# Fitting a nanobody to a YgjP-like metallopeptidase domain

How can a nanobody grip a surface that mixes charged side chains with aromatic and aliphatic ones? This site, on a YgjP-like metallopeptidase domain-containing protein from an unclassified Streptomyces, sets a glutamate-rich helical stretch among tryptophans, prolines and arginines. Burying nonpolar surface pays, but buried charges need partners.

All structures and outcomes here come from computation, not from measurements of binding.

Target: GGRAIAEWYAACGSRWLTVRMPSYAGMIGVSSKALVVRDLGPRWGACAPDGTITVHWAVLQLPAALVDLVLVHELCHLRAPGHGAAFRGLVRRTLPDADERERRFAEEEPELWRGAVR

Starting nanobody: QVQLVESGGGSVQAGGSLRLSCAASGYTSSIYIMGWFRQAPGKEREGVAALHIKYGYTYYADSVKGRFTVSLDNAKNTVYLQMNSLKPEDTALYYCAAAASIGGSRSLFYYDIYWGQGTQVTVSA

Structure prediction before any mutation:
Amino acid sequence: GGRAIAEWYAACGSRWLTVRMPSYAGMIGVSSKALVVRDLGPRWGACAPDGTITVHWAVLQLPAALVDLVLVHELCHLRAPGHGAAFRGLVRRTLPDADERERRFAEEEPELWRGAVR
Amino acid sequence: QVQLVESGGGSVQAGGSLRLSCAASGYTSSIYIMGWFRQAPGKEREGVAALHIKYGYTYYADSVKGRFTVSLDNAKNTVYLQMNSLKPEDTALYYCAAAASIGGSRSLFYYDIYWGQGTQVTVSA
């Protein structure tokens, strides 16, 4: 059922994201402490004060470009706090099409949200 | 802070219709998704329908597709759930929920969830 699917995404997603993260981290000029894929409740991603990056397992049901958006967003928090101009500029420099990816994410978000909020 | 008030629940025979309303008040400008969840006795709460406020994108559970329609009256900060062709299996406590963004970024990664108190829908055979 749903639990087996979530466990599969957490396991496979962790490996997949571990392979992709170093390239983005290098582009941004940061180094994360760890990468975790798990149930994150009403959040798609998180950047802990200790540098741990977490991605909600449900995000990994999306196309790679949208998963990358979440990953890059959280990595950018290691360098630019908040969501102001500095942060947004860093995201756009890392992903020049970030605005388009955000729009595509919004299209999928109601479905993901209902799965993350129960 | 956001408050959600549901109305429109009640009893109806199978095949009938009901329209639920959920009025939002308080800091409503931060809301970017509104939706409906339901919980039948002995079951987990499940998502029924949801709507992205800005873009109008919607989600429907497979069990309600074609029968339920979610819509928004933005001027009144009110979301509706039109429920047609109701079945006994639709019997549940229906909750309105809203996602409200925190800080400067819309919706992607940090939000609060607000819940209504629920409105009962009972569908008799």

Numbering is sequential along each chain rather than by an antibody scheme. Mutations are always in the nanobody, and each variant is made from the best design so far.

## Variant 1

In CDR2, Tyr57 rests against the target's Ala106 and Glu107. Where does mutating tyrosine 57 to arginine land relative to the starting design?

Far below it in the prediction, with no reliable pose. A nearby glutamate is evidently not enough to make a positive charge useful.

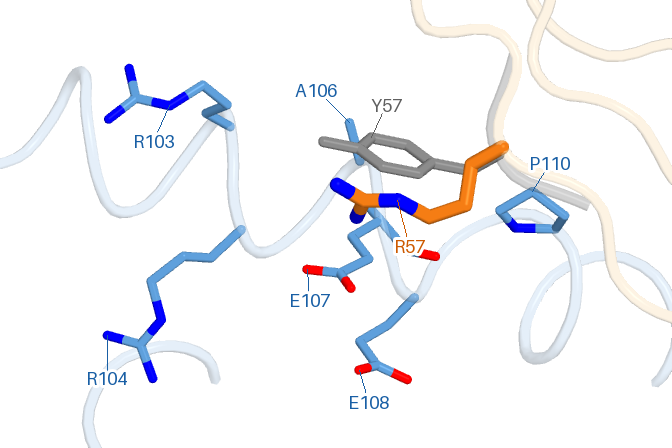
Tyrosine 57 to arginine, overlaid on the earlier pose near the target's Ala106 and Glu107, with the old side chain gray, the new one orange and target residues blue. Here and below, any dashes link polar atoms that lie close in one sampled model; the description keeps to bonds found in a majority of the models.

## Variant 2

Ile33 in CDR1 contacts the target's Glu109 and Trp113, and His52 in CDR2 meets its Ala106. If we change isoleucine 33 to serine and histidine 52 to arginine, do we lose predicted affinity?

Yes, it falls steeply, and no convincing complex forms. Serine offers less nonpolar surface and arginine adds length and charge; either could be responsible.

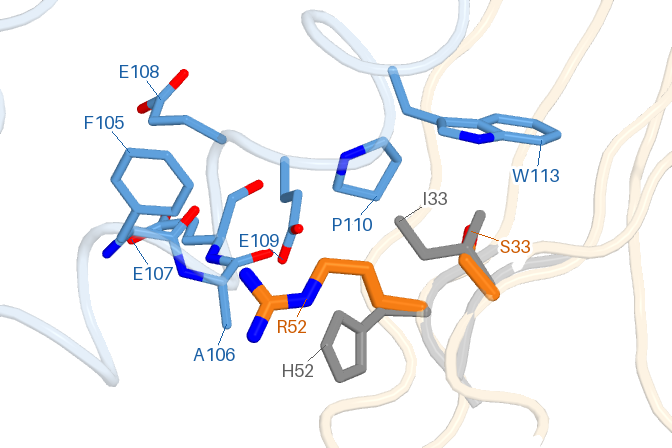
Isoleucine 33 to serine and histidine 52 to arginine, overlaid on the earlier pose near the target's Ala106, Glu109 and Trp113.

## Variant 3

Tyr57 lies on the target's Ala106 and Glu107, while Ala99 in CDR3 touches its Trp113. With tyrosine 57 to isoleucine and alanine 99 to glutamine, does modelled binding go down?

Yes, sharply, leaving the pose uncertain. Glutamine may crowd the tryptophan, but neither mutation is tested alone.

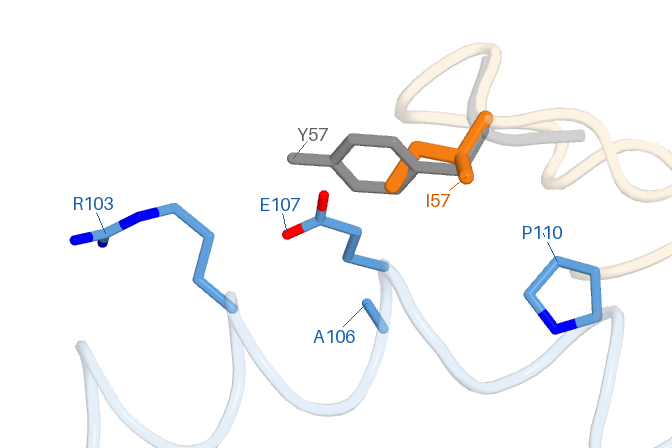
Tyrosine 57 to isoleucine, overlaid on the earlier pose near the target's Ala106 and Glu107.

## Variant 4

Tyr55 in CDR2 touches the target's Ala106, and Ile113 in CDR3 contacts its Pro42, Trp113 and Val117. What happens with tyrosine 55 to arginine and isoleucine 113 to histidine?

Predicted binding gets much weaker, without a dependable pose. Both mutations put more polar groups against nonpolar partners, a plausible cost.

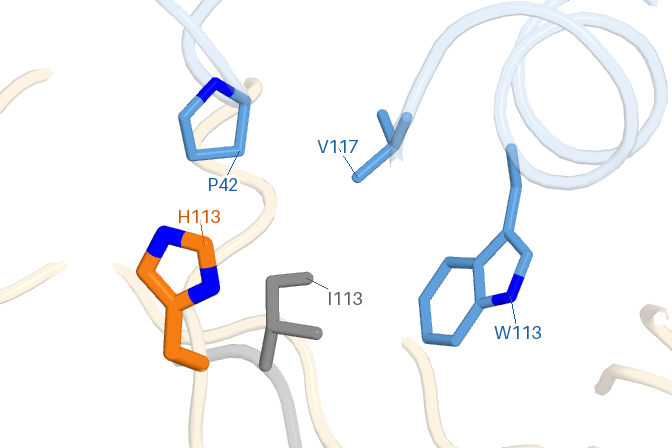
Isoleucine 113 to histidine, beside the target's Pro42, Trp113 and Val117.

## Variant 5

Tyr59 in CDR2 lies against the target's Pro110, Glu111 and Arg114, hydrogen-bonding to the last. Where does tyrosine 59 to lysine land?

Far above the starting design in the prediction, so it is carried forward. Lys59 keeps the Pro110 and Glu111 contacts and forms a salt bridge with the target's Glu108. The nanobody's Tyr32 and Gly47 backbone gain hydrogen bonds to the target's Glu109 and Arg114, respectively. A slender chain with a positive tip probably suits this acidic patch better than a ring.

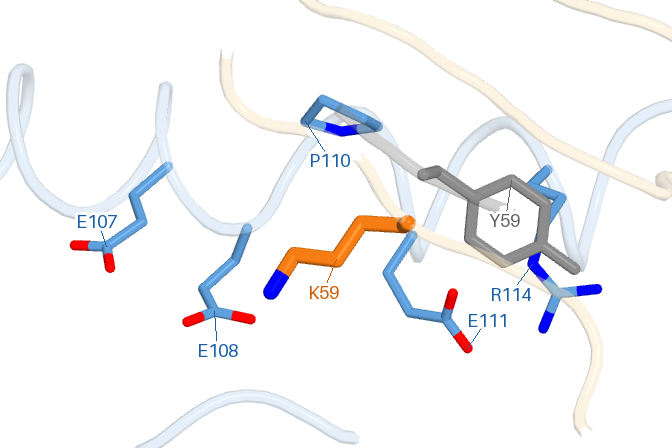
Tyrosine 59 to lysine, beside the target's Glu108, Pro110, Glu111 and Arg114.

## Variant 6

Lys59 now pairs with the target's Glu108, and Ala97 in CDR3 touches its Trp113. If we change lysine 59 to tryptophan and alanine 97 to phenylalanine, do we lose predicted affinity?

Yes, heavily, and no credible pose remains. Removing the charge or forcing in two large rings could explain it.

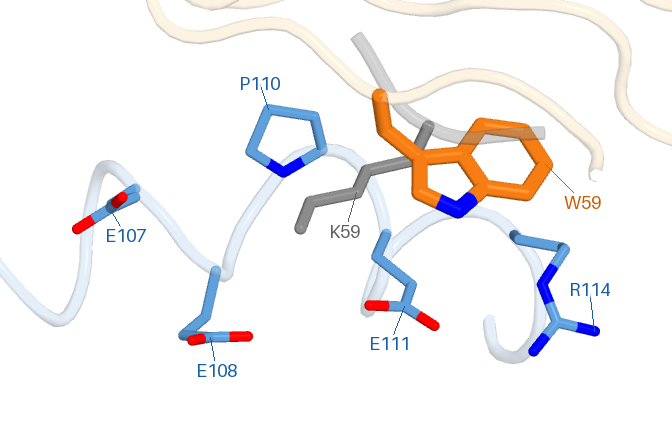
Lysine 59 to tryptophan, beside the target's Glu108, Pro110 and Glu111.

## Variant 7

Lys59 has its salt bridge, whereas Arg106 in CDR3 makes no steady target contact. With lysine 59 to tyrosine and arginine 106 to tyrosine, does modelled binding go down?

Yes, a long way. Tyr59 recovers its hydrogen bond to the target's Arg114 but gives up the salt bridge, and Tyr106 finds no lasting partner. Given variant 5, the reversal at 59 is the likelier cause.

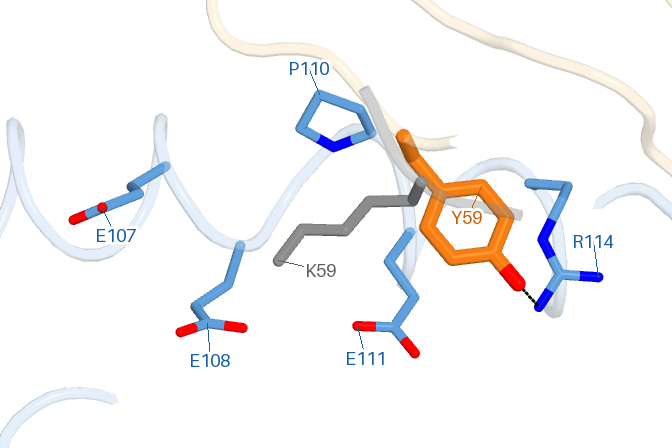
Lysine 59 to tyrosine, beside the target's Glu108 and Arg114.

## Variant 8

Ala97 sits against the target's Trp113. What happens with alanine 97 to lysine?

Predicted binding weakens greatly. Lys97 still touches Trp113 and hydrogen-bonds to the target's Ala116 backbone, but the nanobody's Phe37 and Ala50 lose contact with the tryptophan. The long side chain seems to disturb the pocket around that ring.

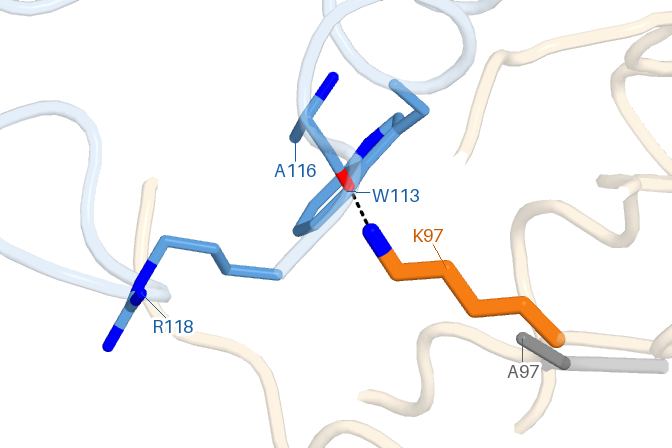
Alanine 97 to lysine, beside the target's Trp113 and Ala116.

## Variant 9

His52 contacts the target's Ala106 and Pro110; Tyr57 contacts its Ala106 and Glu107 and hydrogen-bonds to its Arg103. Where does histidine 52 to tyrosine with tyrosine 57 to isoleucine land?

Far below the best design so far, by prediction. The pose shifts, and Ile57 touches Arg103 without the hydrogen bond. Tyr52 hydrogen-bonds to the target's Glu109, while the nanobody's Tyr32 and Ile33 lose that residue. The new bond may come at CDR1's expense.

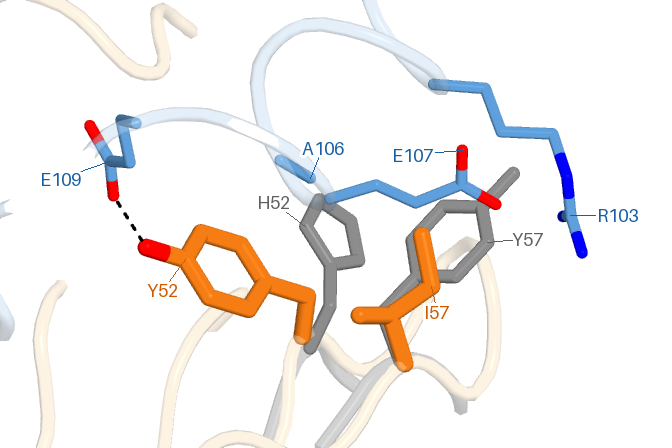
Histidine 52 to tyrosine and tyrosine 57 to isoleucine, with the old binder overlaid on the new pose near the target's Arg103, Ala106 and Glu109.

## Variant 10

In CDR3, Phe109 nestles among the target's Trp44, Leu69, Val70, His73 and Phe105, and Tyr111 meets its Pro42, Trp44 and Trp113. Both also make backbone hydrogen bonds. If we change phenylalanine 109 to tyrosine and tyrosine 111 to aspartate, do we lose predicted affinity?

Yes, it falls. The pose moves, both backbone bonds disappear, and the new residues only graze the target's loop around Arg43. Added polarity probably suits this largely nonpolar patch poorly, though the two effects cannot be separated.

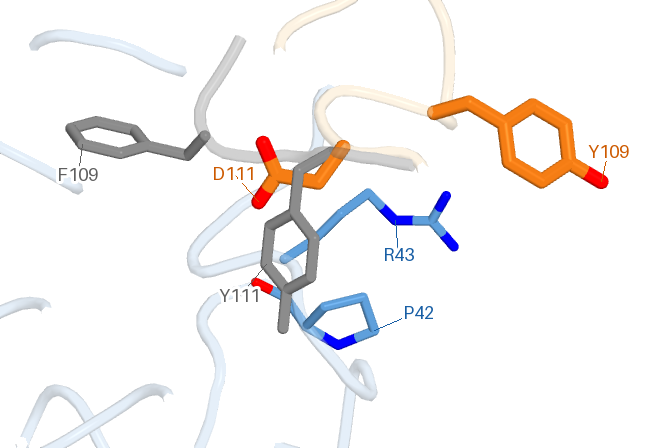
Phenylalanine 109 to tyrosine and tyrosine 111 to aspartate, with the old binder overlaid on the new pose near the target's Pro42 and Arg43.

## Variant 11

Ile33 and CDR2's Ala50 both contact the target's Pro110 and Trp113. With isoleucine 33 to leucine and alanine 50 to tyrosine, does modelled binding go down?

Yes, drastically, with no trustworthy pose. Tyrosine may not fit in alanine's space, although leucine's different branching could also matter.

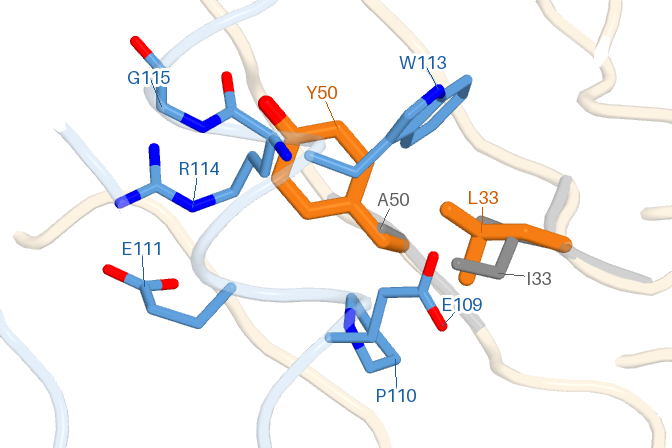
Isoleucine 33 to leucine and alanine 50 to tyrosine, overlaid on the earlier pose near the target's Pro110 and Trp113.

## Variant 12

Tyr111 spans the target's Pro42, Trp44 and Trp113. What happens with tyrosine 111 to valine?

Predicted binding gets weaker. Val111 touches only Pro42 and loses the backbone hydrogen bond to it. Valine is nonpolar but apparently too short to reach the tryptophans.

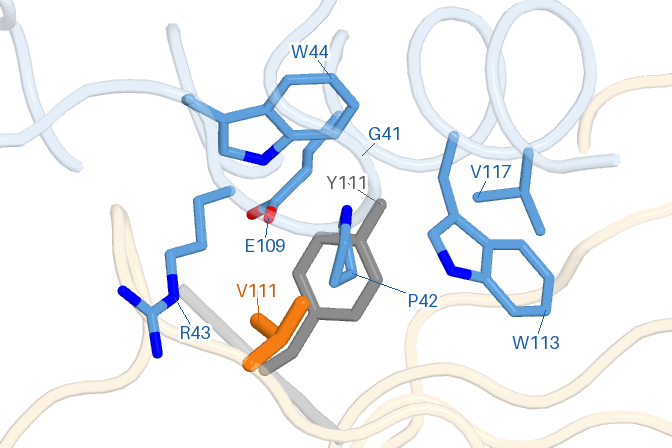
Tyrosine 111 to valine, beside the target's Pro42, Trp44 and Trp113.

## Variant 13

Gly35 in CDR1 just brushes the target's Trp113. Where does glycine 35 to tyrosine land?

Far below the best design so far, with no reliable predicted pose. Glycine's lack of a side chain probably leaves room that the tryptophan needs.

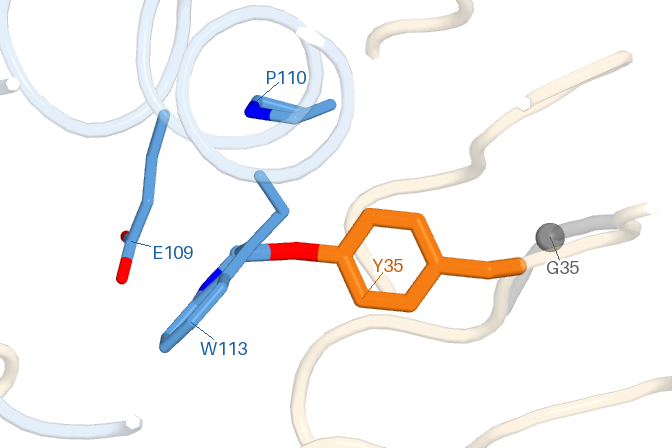
Glycine 35 to tyrosine, beside the target's Trp113.

## Variant 14

Ala97 offers a single methyl group to the target's Trp113. If we change alanine 97 to threonine, do we lose predicted affinity?

Yes, though less than with lysine. Thr97 keeps the contact, but the nanobody's Arg45 loses its hydrogen bond to the target's Arg118 backbone. Even modest extra bulk or polarity seems unwelcome.

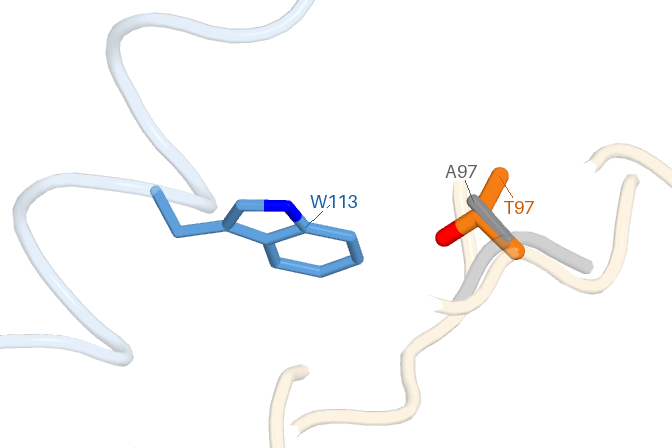
Alanine 97 to threonine, beside the target's Trp113.

## Variant 15

Tyr57 hydrogen-bonds to the target's Arg103, and Phe109 occupies the pocket by its Trp44 and Val70. With tyrosine 57 to isoleucine and phenylalanine 109 to histidine, does modelled binding go down?

Yes, it drops. Ile57 touches only the target's Glu107, His109 trades the pocket contacts for a hydrogen bond to its Glu74, and Lys59's salt bridge disappears. One polar bond probably cannot repay these losses.

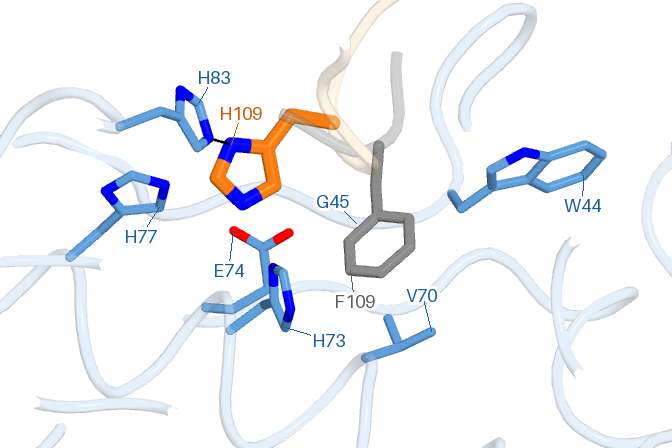
Phenylalanine 109 to histidine, beside the target's Trp44, Val70, His73 and Glu74.

## Variant 16

Tyr57 contacts the target's Arg103, Ala106 and Glu107, and Tyr110 in CDR3 leans on its Arg43. What happens with tyrosine 57 to serine and tyrosine 110 to glutamate?

Predicted binding improves, and both mutations are kept. Ser57 hydrogen-bonds to the Glu107 backbone, while the nanobody's Tyr55 gains contacts with Arg103 and Glu107, perhaps using the vacated space. Glu110 stays against Arg43, a plausible charge match, although no salt bridge appears. Neither mutation can take the credit alone.

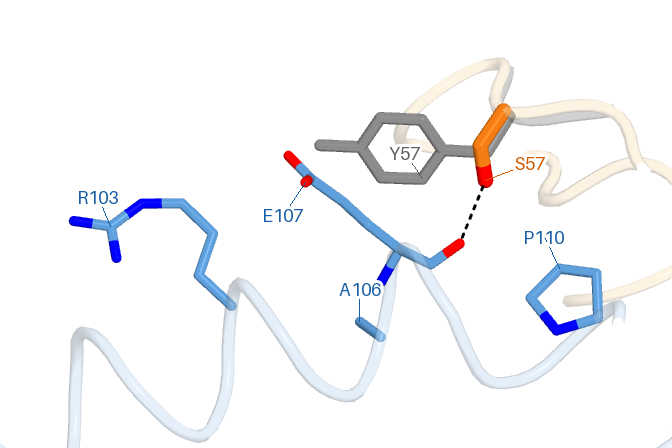
Tyrosine 57 to serine, beside the target's Arg103, Ala106 and Glu107.

## What the predictions favor

The best design overall is variant 16, carrying Ser57, Lys59 and Glu110. It is predicted to bind far better than the start, with a confidently modelled interface.

Final nanobody: QVQLVESGGGSVQAGGSLRLSCAASGYTSSIYIMGWFRQAPGKEREGVAALHIKYGSTKYADSVKGRFTVSLDNAKNTVYLQMNSLKPEDTALYYCAAAASIGGSRSLFEYDIYWGQGTQVTVSA

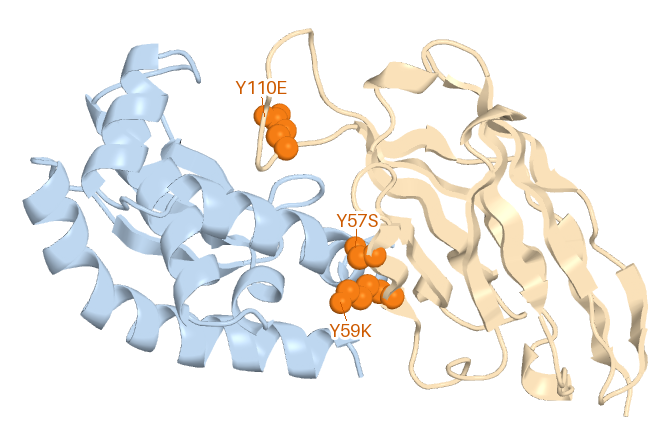
The final complex, with the target pale blue, the nanobody pale orange and the side chains that differ from the start as orange spheres.

The predictions favor a close-fitting pocket for the target's Trp113, with small nanobody residues at 35, 50, 97 and 99 and nonpolar Ile33 and Phe37 alongside. The evidence for staying small is firmest at 35 and 97, which are mutated alone. In CDR3, they favor Phe109 in the pocket by the target's Trp44 and an aromatic Tyr111 reaching from its Pro42 to its tryptophans.

Along the acidic helix, the clearest predicted gain comes from Lys59 pairing with the target's Glu108. Serine at 57 and glutamate at 110 are favored as a pair. Avoid crowding Trp113, trading CDR3's aromatic packing for polar contacts, and assuming that any positive charge near a glutamate will help.